The target is Peptidase M15A C-terminal domain-containing protein, from Bacillota.

Target sequence: MEKLDIQVFDGQITPHFNIKEFRCKANGEVLVNAAVIDHIRRLEKFRDWYGRPMLVNSGYRTPAYNKQIGGAANSYHIQGIAADIALPMAEFSGYTPARRNEFLNNIRDKWTQLCNADGLGGGVGFYNTFFHLDSRKTAAFWDERTK

Starting binder sequence: RLIVDEKVVEKMKKLADSDAKSSSASAASNPEPPKDGEKGLNVRFKYKGKIKQFRLVFEDGKVTVEELPIQ

Structure prediction before any mutation:
């Protein structure tokens, strides 16, 4: 594959998200297409409701990097339409288990609502220190907490 | 480094290769850009020893490539 020298110099996609926040951690590359832009705009709508800073722990992943870190072969991070968002641990760690579930279920419900508005099912994953949001066609939900 | 669809790359190459005076045909080369941060981004493309700048706009499943003047 030819490596073209294309550099982003103004990548602010939405008021709270710049494309650089979704760069692959292995090599700094950013992936952009219409689905990626729509995904980031959907994250902005989520952010408006969420009312908290959103630190993107993981966005785009090259196929090689995704395999290296044990990601699923069909991960939506490879397509650039997934984001792992850090939980606000200072606040979240103090919640009871019931309140943690309520907090996370509200996240799932809101992301699902936003995806459905655009004809998508969306993917939501719960983890101990972050939550996963993706813009897949058919809805999916998983809970990997306690591992 | 930016990774984009091959069709976007070919659009940028075609504009960069033309050397046609398309920018001279629009001497007031200040088209009204999309609002920053909504549907696109600005990129710098180093190609055949030259640097070209573009605004990429993604809307309704389509991409528009607009050449920007070098600052």
């Amino acid at each position: 594959m030819e490596k073209l020298d294309i550099q982003v110099f103004d990548g602010q996609i939405t008021p709270h998200f710049n494309i650089k926040e979704f760069r692959c951690k292995a090599n700094g590359e950013v992936l952009v297409n219409a689905a990626v832009i729509d995904h980031i705009r959907r994250l902005e709508k989520f952010r408006d409701w969420y009312g908290r800073p959103m630190l993107v722990n993981s966005g785009y992943r090259t196929p090689a990097y995704n395999k290296q870190i044990g990601g699923a072969a069909n991960s939506y991070h490879i397509q650039g339409i997934a984001a792992d968002i850090a939980l606000p641990m200072a606040e979240f760690s103090g919640y009871t288990p019931a309140r943690r579930n309520e907090f996370l279920n509200n996240i799932r419900d809101k992301w699902t609502q936003l995806c459905n508005a655009d004809g998508l099912g969306g993917g939501v994953g719960f983890y101990n220190t972050f939550f996963h949001l993706d813009s897949r066609k058919t809805a999916a939900f998983w809970d990997e907490r306690t591992k | 480094r930016l990774i984009v669809d091959e069709k976007v790359v070919e659009k940028m190459k075609k504009l960069a290769d033309s050397d046609a005076k398309s920018s001279s045909a629009s001497a007031a080369s200040n088209p009204e850009p999309p609002k920053d941060g909504e549907k696109g981004l600005n990129v710098r493309f180093k190609y055949k020893g030259k640097i070209k700048q573009f605004r990429l706009v993604f809307e309704d499943g389509k991409v528009t490539v607009e050449e920007l003047p070098i600052q």

All structures and binding effects described here came from model predictions, and experiments might show something different.

## Step 1: Two tyrosines

The binder first received tyrosine in place of both Arg1, at its N-terminus, and Val43, in its first strand. It ranked far lower than the starting design, which remained the baseline. Val43 had rested against the target's Ile6 and Val8, where a bulky ring may not have fitted. However, the variant could not be placed reliably on the target, and either mutation could have been responsible.

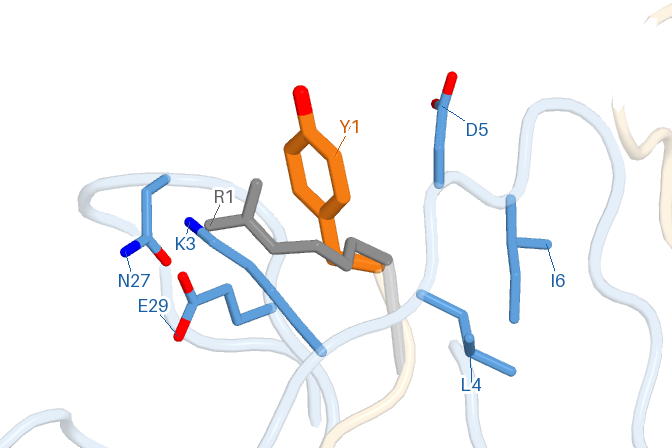
Tyrosine (orange) in place of the binder's Arg1 (gray), with target residues including Lys3, Asp5 and Glu29 in blue. Only one of the repeated predictions is pictured each time, with dashes for its possible hydrogen bonds; some don't hold up in repeat predictions, and the text doesn't count them.

## Step 2: Four nonpolar positions

Next came glutamine in place of Met12, glutamate in place of Leu41, methionine in place of Val43 and valine in place of Phe58. These were predicted to weaken binding greatly, and no dependable complex emerged. The original residues, spread over the first helix and two strands, had covered the target's hydrophobic Ile6, Val8, Val32 and Ile37. Adding polar groups and removing a large ring probably spoiled that match.

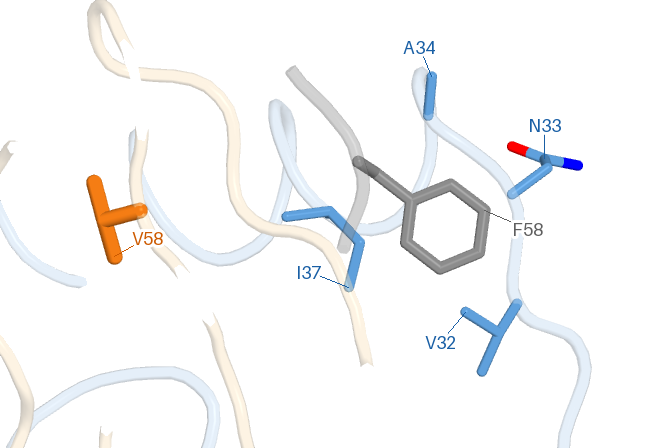
Valine in place of Phe58, overlaid on the baseline pose beside the target's Val32, Asn33, Ala34 and Ile37.

## Step 3: Positions 39 and 68

With serine in place of Lys39 and isoleucine in place of Leu68, the design ranked higher and became the baseline. Lys39, in the first strand, had held a positive charge near the target's Arg41. Serine replaced that repulsion with a hydrogen bond, and the backbone of the binder's Gly37 bonded to the same arginine. Ile68, in a loop, made no lasting contact, so serine seemed the likelier contributor, though it was not tested alone.

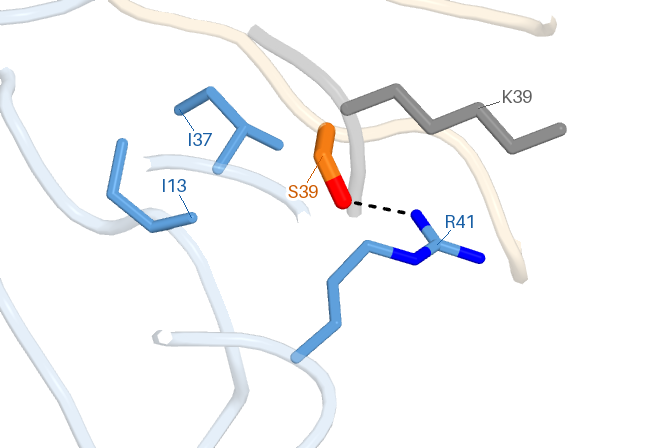
Serine in place of Lys39, near the target's Ile13, Ile37 and Arg41.

## Step 4: Moving charges around

This step put tryptophan in place of Arg1, arginine in place of both Met12 and Ser39, and leucine in place of Asn42. The variant was predicted to bind much more weakly, and its position on the target was uncertain. The arginines were plausible culprits: one restored a positive charge near the target's Arg41, and the other replaced a nonpolar partner of its Ile6.

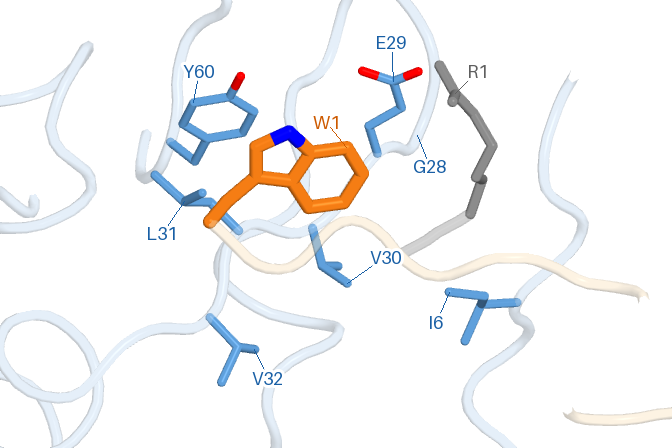
Tryptophan in place of Arg1, overlaid on the baseline pose with the target's Glu29, Val30 and Tyr60.

## Step 5: Two valines and an arginine

Valine in place of both Leu2 and Leu41, with arginine in place of Lys46, was predicted to strengthen binding. All three were kept. In the N-terminal loop, Val2 preserved leucine's contacts and added the target's Gln7. In the first strand, Val41 still touched the target's Val8 but no longer its Val32, while Arg46 gained a salt bridge to its Asp5. Arginine's longer reach may have helped it meet that carboxylate.

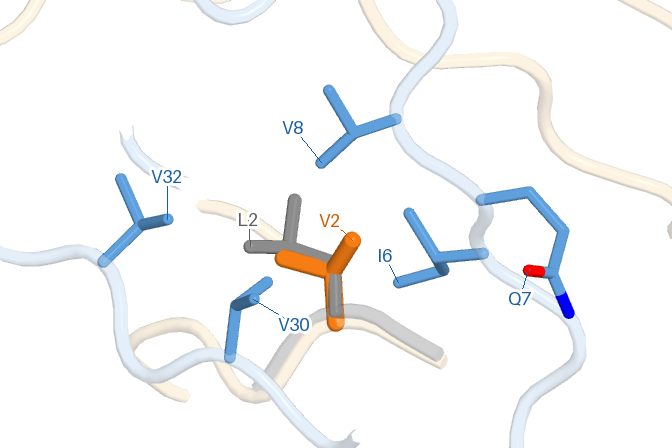
Valine in place of Leu2, among the target's Ile6, Gln7, Val8, Val30 and Val32.

## Step 6: Positions 4 and 42

A binder with leucine in place of Val4 and isoleucine in place of Asn42 was predicted to bind more tightly, and took over as the baseline. The longer loop residue at position 4 settled against the target's Ile6 and Val32, which valine had only grazed. Ile42 kept the backbone hydrogen bonds and packing with the target's Phe9 and Asp10, using a branched side chain that generally suits strands. Together, these apparently outweighed a few contacts lost elsewhere.

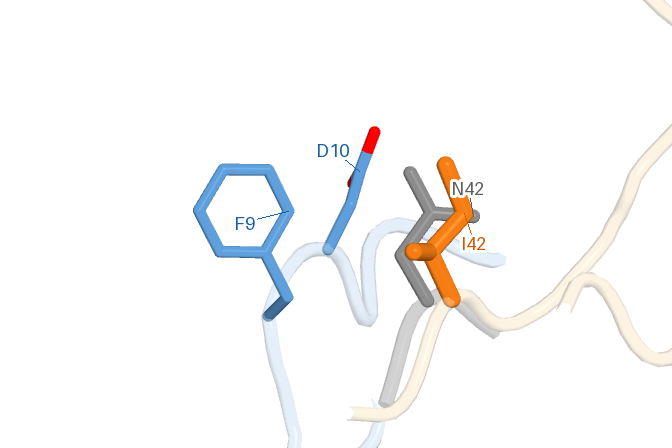
Isoleucine in place of Asn42, beside the target's Phe9 and Asp10.

## Step 7: Redistributing rings

Tyrosine in place of Asp5, tryptophan in place of Ser39 and methionine in place of Phe45 gave a design that ranked lower. Trp39 spread over the target's Ile13, Thr14 and Pro15 but gave up the hydrogen bond to its Arg41. Met45 lost the target's Leu4, and Tyr5 found no steady partner. The added packing seemingly did not repay those losses.

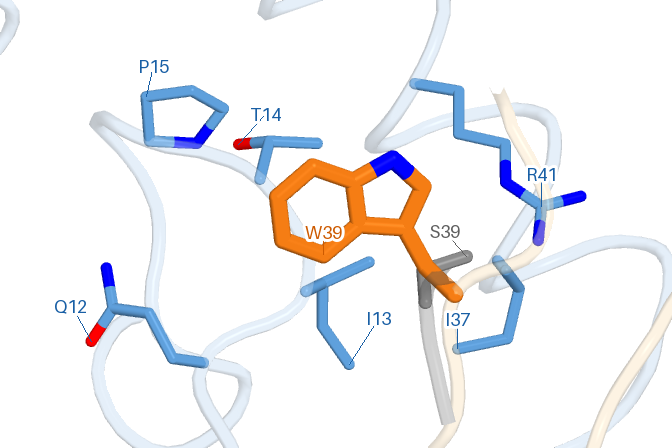
Tryptophan in place of Ser39, near the target's Ile13, Thr14, Pro15 and Arg41.

## Step 8: Positions 3, 42, 43 and 58

The mutations here were leucine in place of Ile3, lysine in place of Ile42, histidine in place of Val43 and arginine in place of Phe58. The design ranked far lower, with no trustworthy bound structure. Three of them put polar or charged groups where the binder had met the target's Phe9, Ile6 and Val32, probably a poor trade on so greasy a surface.

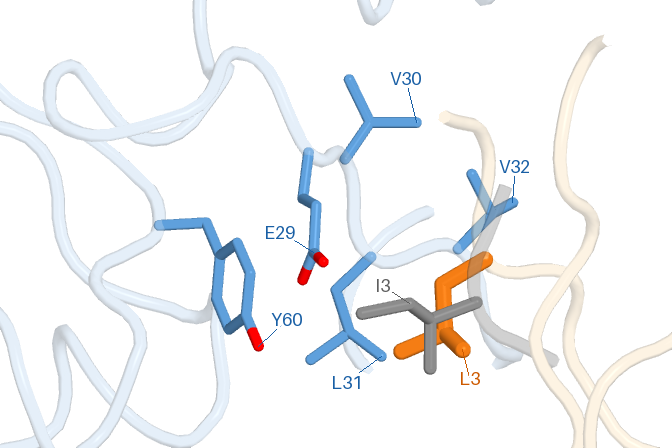
Leucine in place of Ile3, with the target's Glu29, Leu31 and Tyr60.

## Step 9: Two strand valines

Isoleucine in place of Val41 and methionine in place of Val43 left predicted binding about the same, so the baseline stood. Ile41 reached the target's Ile13, and Met43 touched its Val32 as well as its Ile6, but the extra contact brought no clear benefit. Methionine's tolerance here suggested that the drop in step 2 owed more to the accompanying mutations.

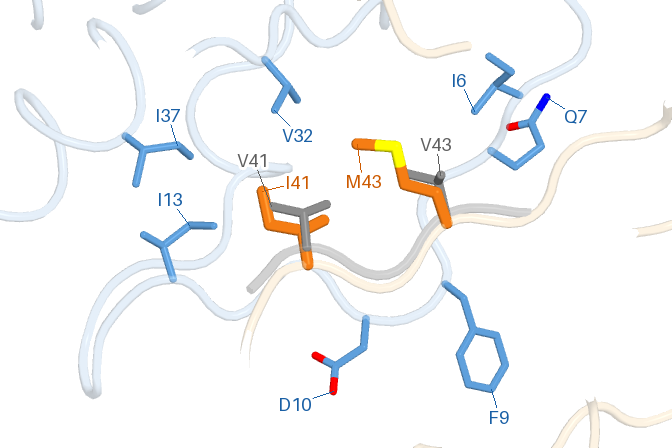
Isoleucine in place of Val41 and methionine in place of Val43, near the target's Ile6, Ile13 and Val32.

## Step 10: Three aromatics and an alanine

Tryptophan went in place of both Val2 and Gln53, alanine in place of Arg46 and tyrosine in place of Gly61. The combination was predicted to weaken binding sharply. Trp2 lost both its packing and its backbone hydrogen bond with the target's Ile6, and Ala46 could not form the salt bridge to its Asp5. New contacts, including Trp53 with the target's Phe9 and Tyr61 with its Asp38, evidently did not compensate.

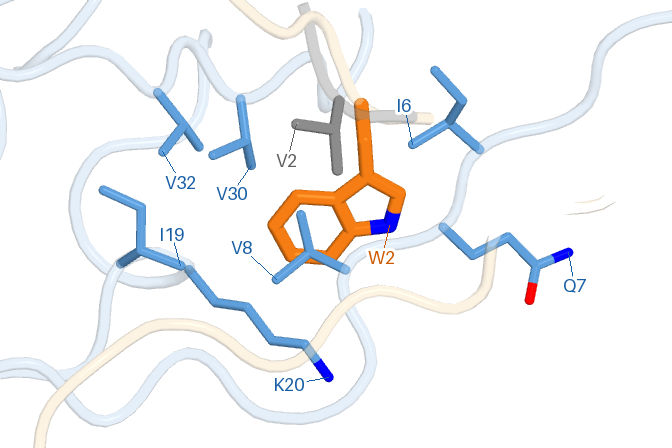
Tryptophan in place of Val2, with the target's Ile6, Val8, Ile19 and Lys20.

## Step 11: Positions 1, 4, 9 and 45

With glutamine in place of Arg1, glycine in place of Leu4, leucine in place of Val9 and tyrosine in place of Phe45, the binder ranked far lower. Three of these positions kept their contacts, but Gly4 surrendered nearly all the packing against the target's Ile6 and Val32. Glycine may also have loosened the loop, since neighboring Ile3 lost touch with the target's Tyr60.

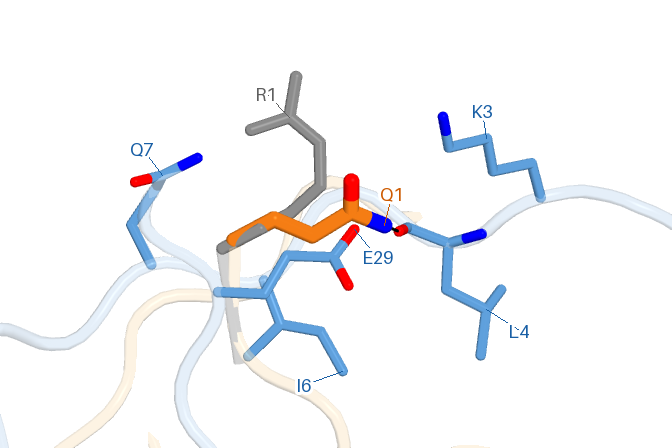
Glutamine in place of Arg1, near the target's Lys3, Gln7 and Glu29.

## Step 12: Positions 1 and 42

A variant carrying tryptophan in place of Arg1 and histidine in place of Ile42 was predicted to bind more weakly. The contacts did not explain why. Both positions kept their backbone hydrogen bonds, His42 still lay against the target's Phe9 and Asp10, and Trp1 even added contact with its Asp5.

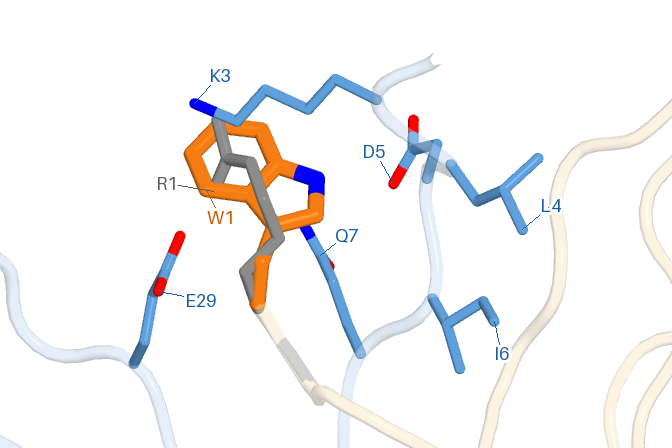
Tryptophan in place of Arg1, near the target's Lys3, Asp5 and Gln7.

## Step 13: Positions 2, 5, 39 and 45

This step combined isoleucine in place of Val2, serine in place of Asp5, glutamine in place of Ser39 and leucine in place of Phe45. It ranked far lower than the baseline. Ile2 lacked the backbone hydrogen bond to the target's Ile6, and Gln39 made no bond to its Arg41. Either loss could have mattered, whereas Leu45 retained its partners and position 5 had had little contact to lose.

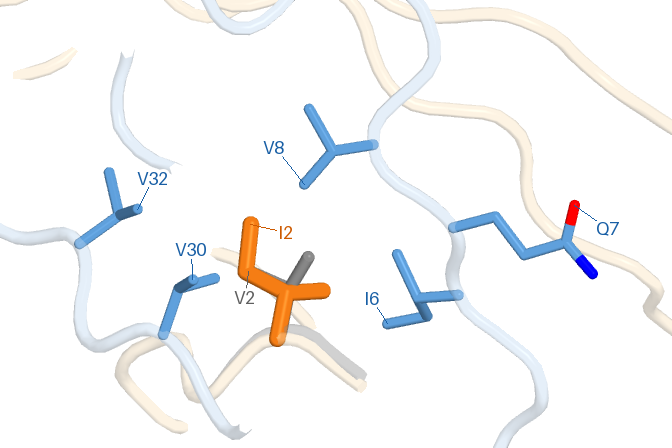
Isoleucine in place of Val2, among the target's Ile6, Val8, Val30 and Val32.

## Step 14: Threonine and lysine

Threonine in place of Ile3 and lysine in place of Arg44 were predicted to weaken binding greatly. Ile3 had nestled against the target's Glu29, Leu31 and Tyr60. Threonine kept the backbone bonds and hydrogen-bonded to that glutamate, but no longer reached the tyrosine. Since Lys44 made the same contacts as arginine, reduced nonpolar packing at position 3 was the more likely cause.

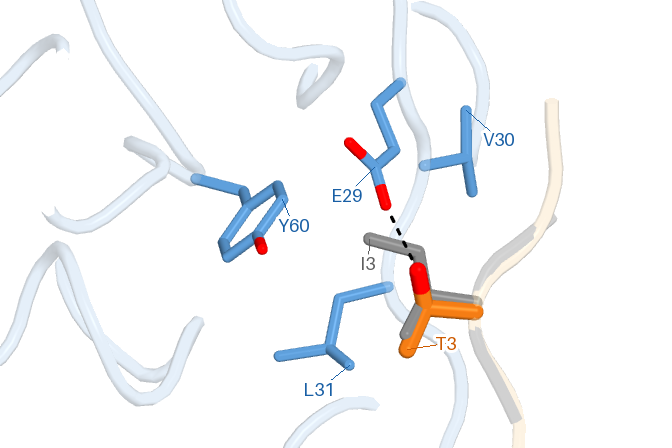
Threonine in place of Ile3, beside the target's Glu29, Val30, Leu31 and Tyr60.

## Step 15: Positions 2, 44 and 45

Given tyrosine in place of Val2, methionine in place of Arg44 and lysine in place of Phe45, the binder was predicted to bind far more weakly. No reliable arrangement of the two proteins emerged. Judging from the old contacts, tyrosine may have crowded valine's site, while lysine brought a charge toward the target's nonpolar Leu4 and Ile6.

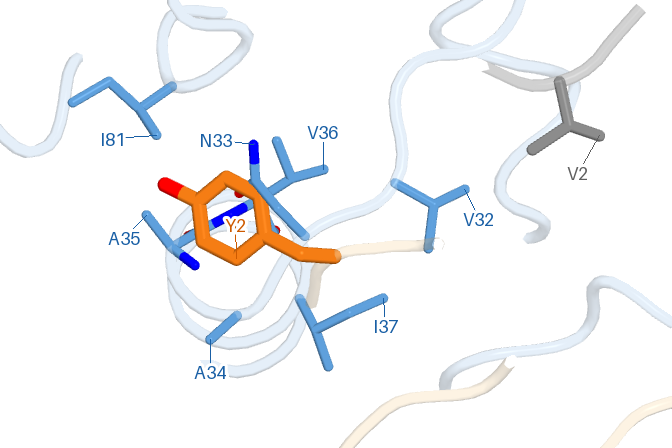
Tyrosine in place of Val2, overlaid on the baseline pose with the target's Val32, Ala34 and Ile37.

## Step 16: Three isoleucines and a lysine

Isoleucine in place of Ser39, Val43 and Gln53, together with lysine in place of Arg46, ranked lower. The hydrogen bond to the target's Arg41 and the salt bridge to its Asp5 both disappeared. Ile43 merely preserved contact with the target's Ile6, and Ile53 had no stable partner, so there was probably too little new packing to offset the polar losses.

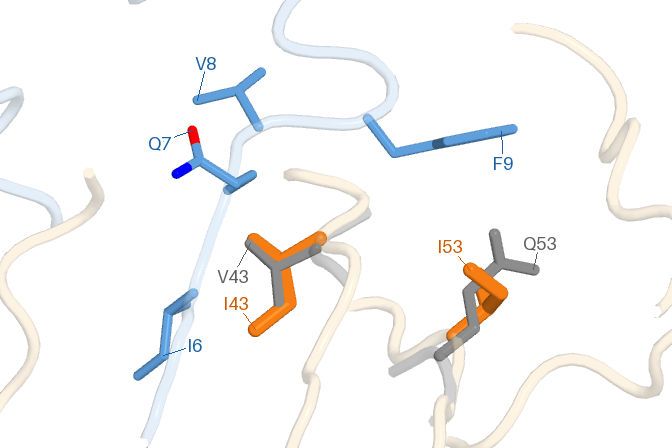
Isoleucine in place of both Val43 and Gln53, along the target's Ile6, Gln7, Val8 and Phe9.

## Step 17: Positions 6, 40, 44 and 52

The binder received lysine in place of Glu6, alanine in place of Gly40, aspartate in place of Arg44 and arginine in place of Lys52. It was predicted to bind more tightly and became the baseline.

The mutated residues offered little explanation. Lys6 and Arg52 made no persistent contact, Ala40 only brushed the target, and Asp44 kept arginine's backbone bond to the target's Gln7 and packing with its Phe9. The benefit may have been indirect: the binder's Gln53 and Gln71 now also met that phenylalanine, and its Glu38 took over from its Phe58 in making a backbone bond to the target's Arg41.

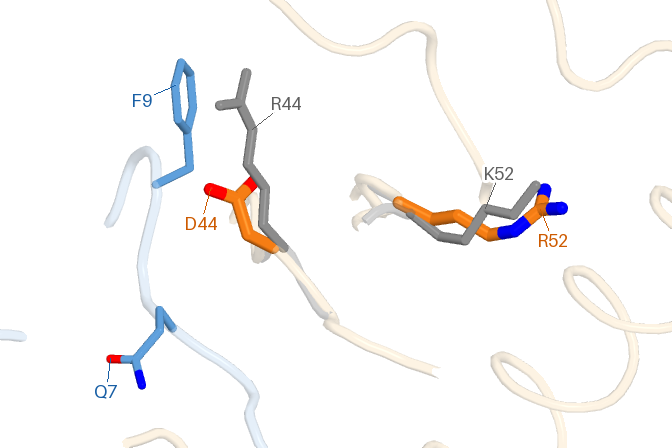
Aspartate in place of Arg44 and arginine in place of Lys52, with the target's Gln7 and Phe9.

## What this target wants from a binder

The best design came from step 17 and also carried the mutations from steps 3, 5 and 6. It ranked far higher than the start, with a confidently predicted interface.

Final binder sequence: RVILDKKVVEKMKKLADSDAKSSSASAASNPEPPKDGESAVIVDFRYKGKIRQFRLVFEDGKVTVEEIPIQ

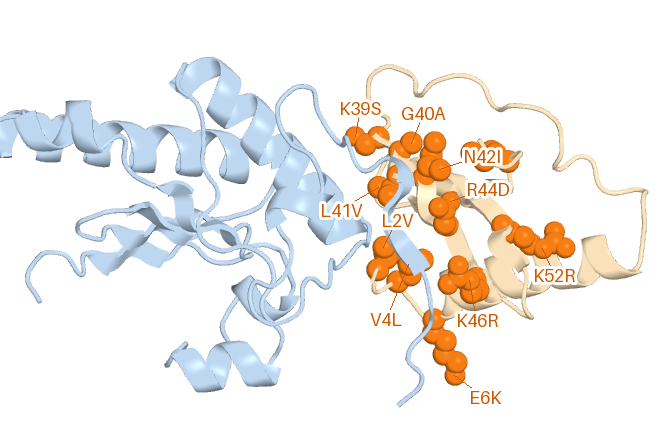
The whole final complex, with the target in pale blue, the binder in pale orange and side chains that differ from the start as orange spheres.

The predictions favored backbone pairing surrounded by close-fitting hydrophobic side chains. Binder positions 1 to 3 bonded to the backbone of the target's Ile6, Val30 and Val32, while positions 42, 44 and 46 paired along its stretch from Asp5 to Asp10. The preferred N-terminal side chains were a compact valine at 2, isoleucine at 3 and leucine at 4. The binder's Val9, Met12, Val43 and Phe45 covered the target's Leu4 and Ile6, Ile42 met the target's Phe9, and Phe58 lay against the patch around the target's Val32 and Ile37.

Around this core, the predictions favored well-matched polar partners: a small hydrogen-bonding serine at 39 for the target's Arg41, and arginine at 46 for its Asp5. The binder's Lys13, never mutated, supplied a salt bridge to the target's Glu2.

Lower-ranking designs suggested avoiding aromatic rings at 1, 2 and 43, threonine at 3, glycine at 4, larger or positive residues at 39, and charges at 12, 45 and 58. Because mutations always came in groups, each of these preferences remained an inference. Overall, the predictions favored preserving the backbone bonds and the fit of the core over simply adding contacts.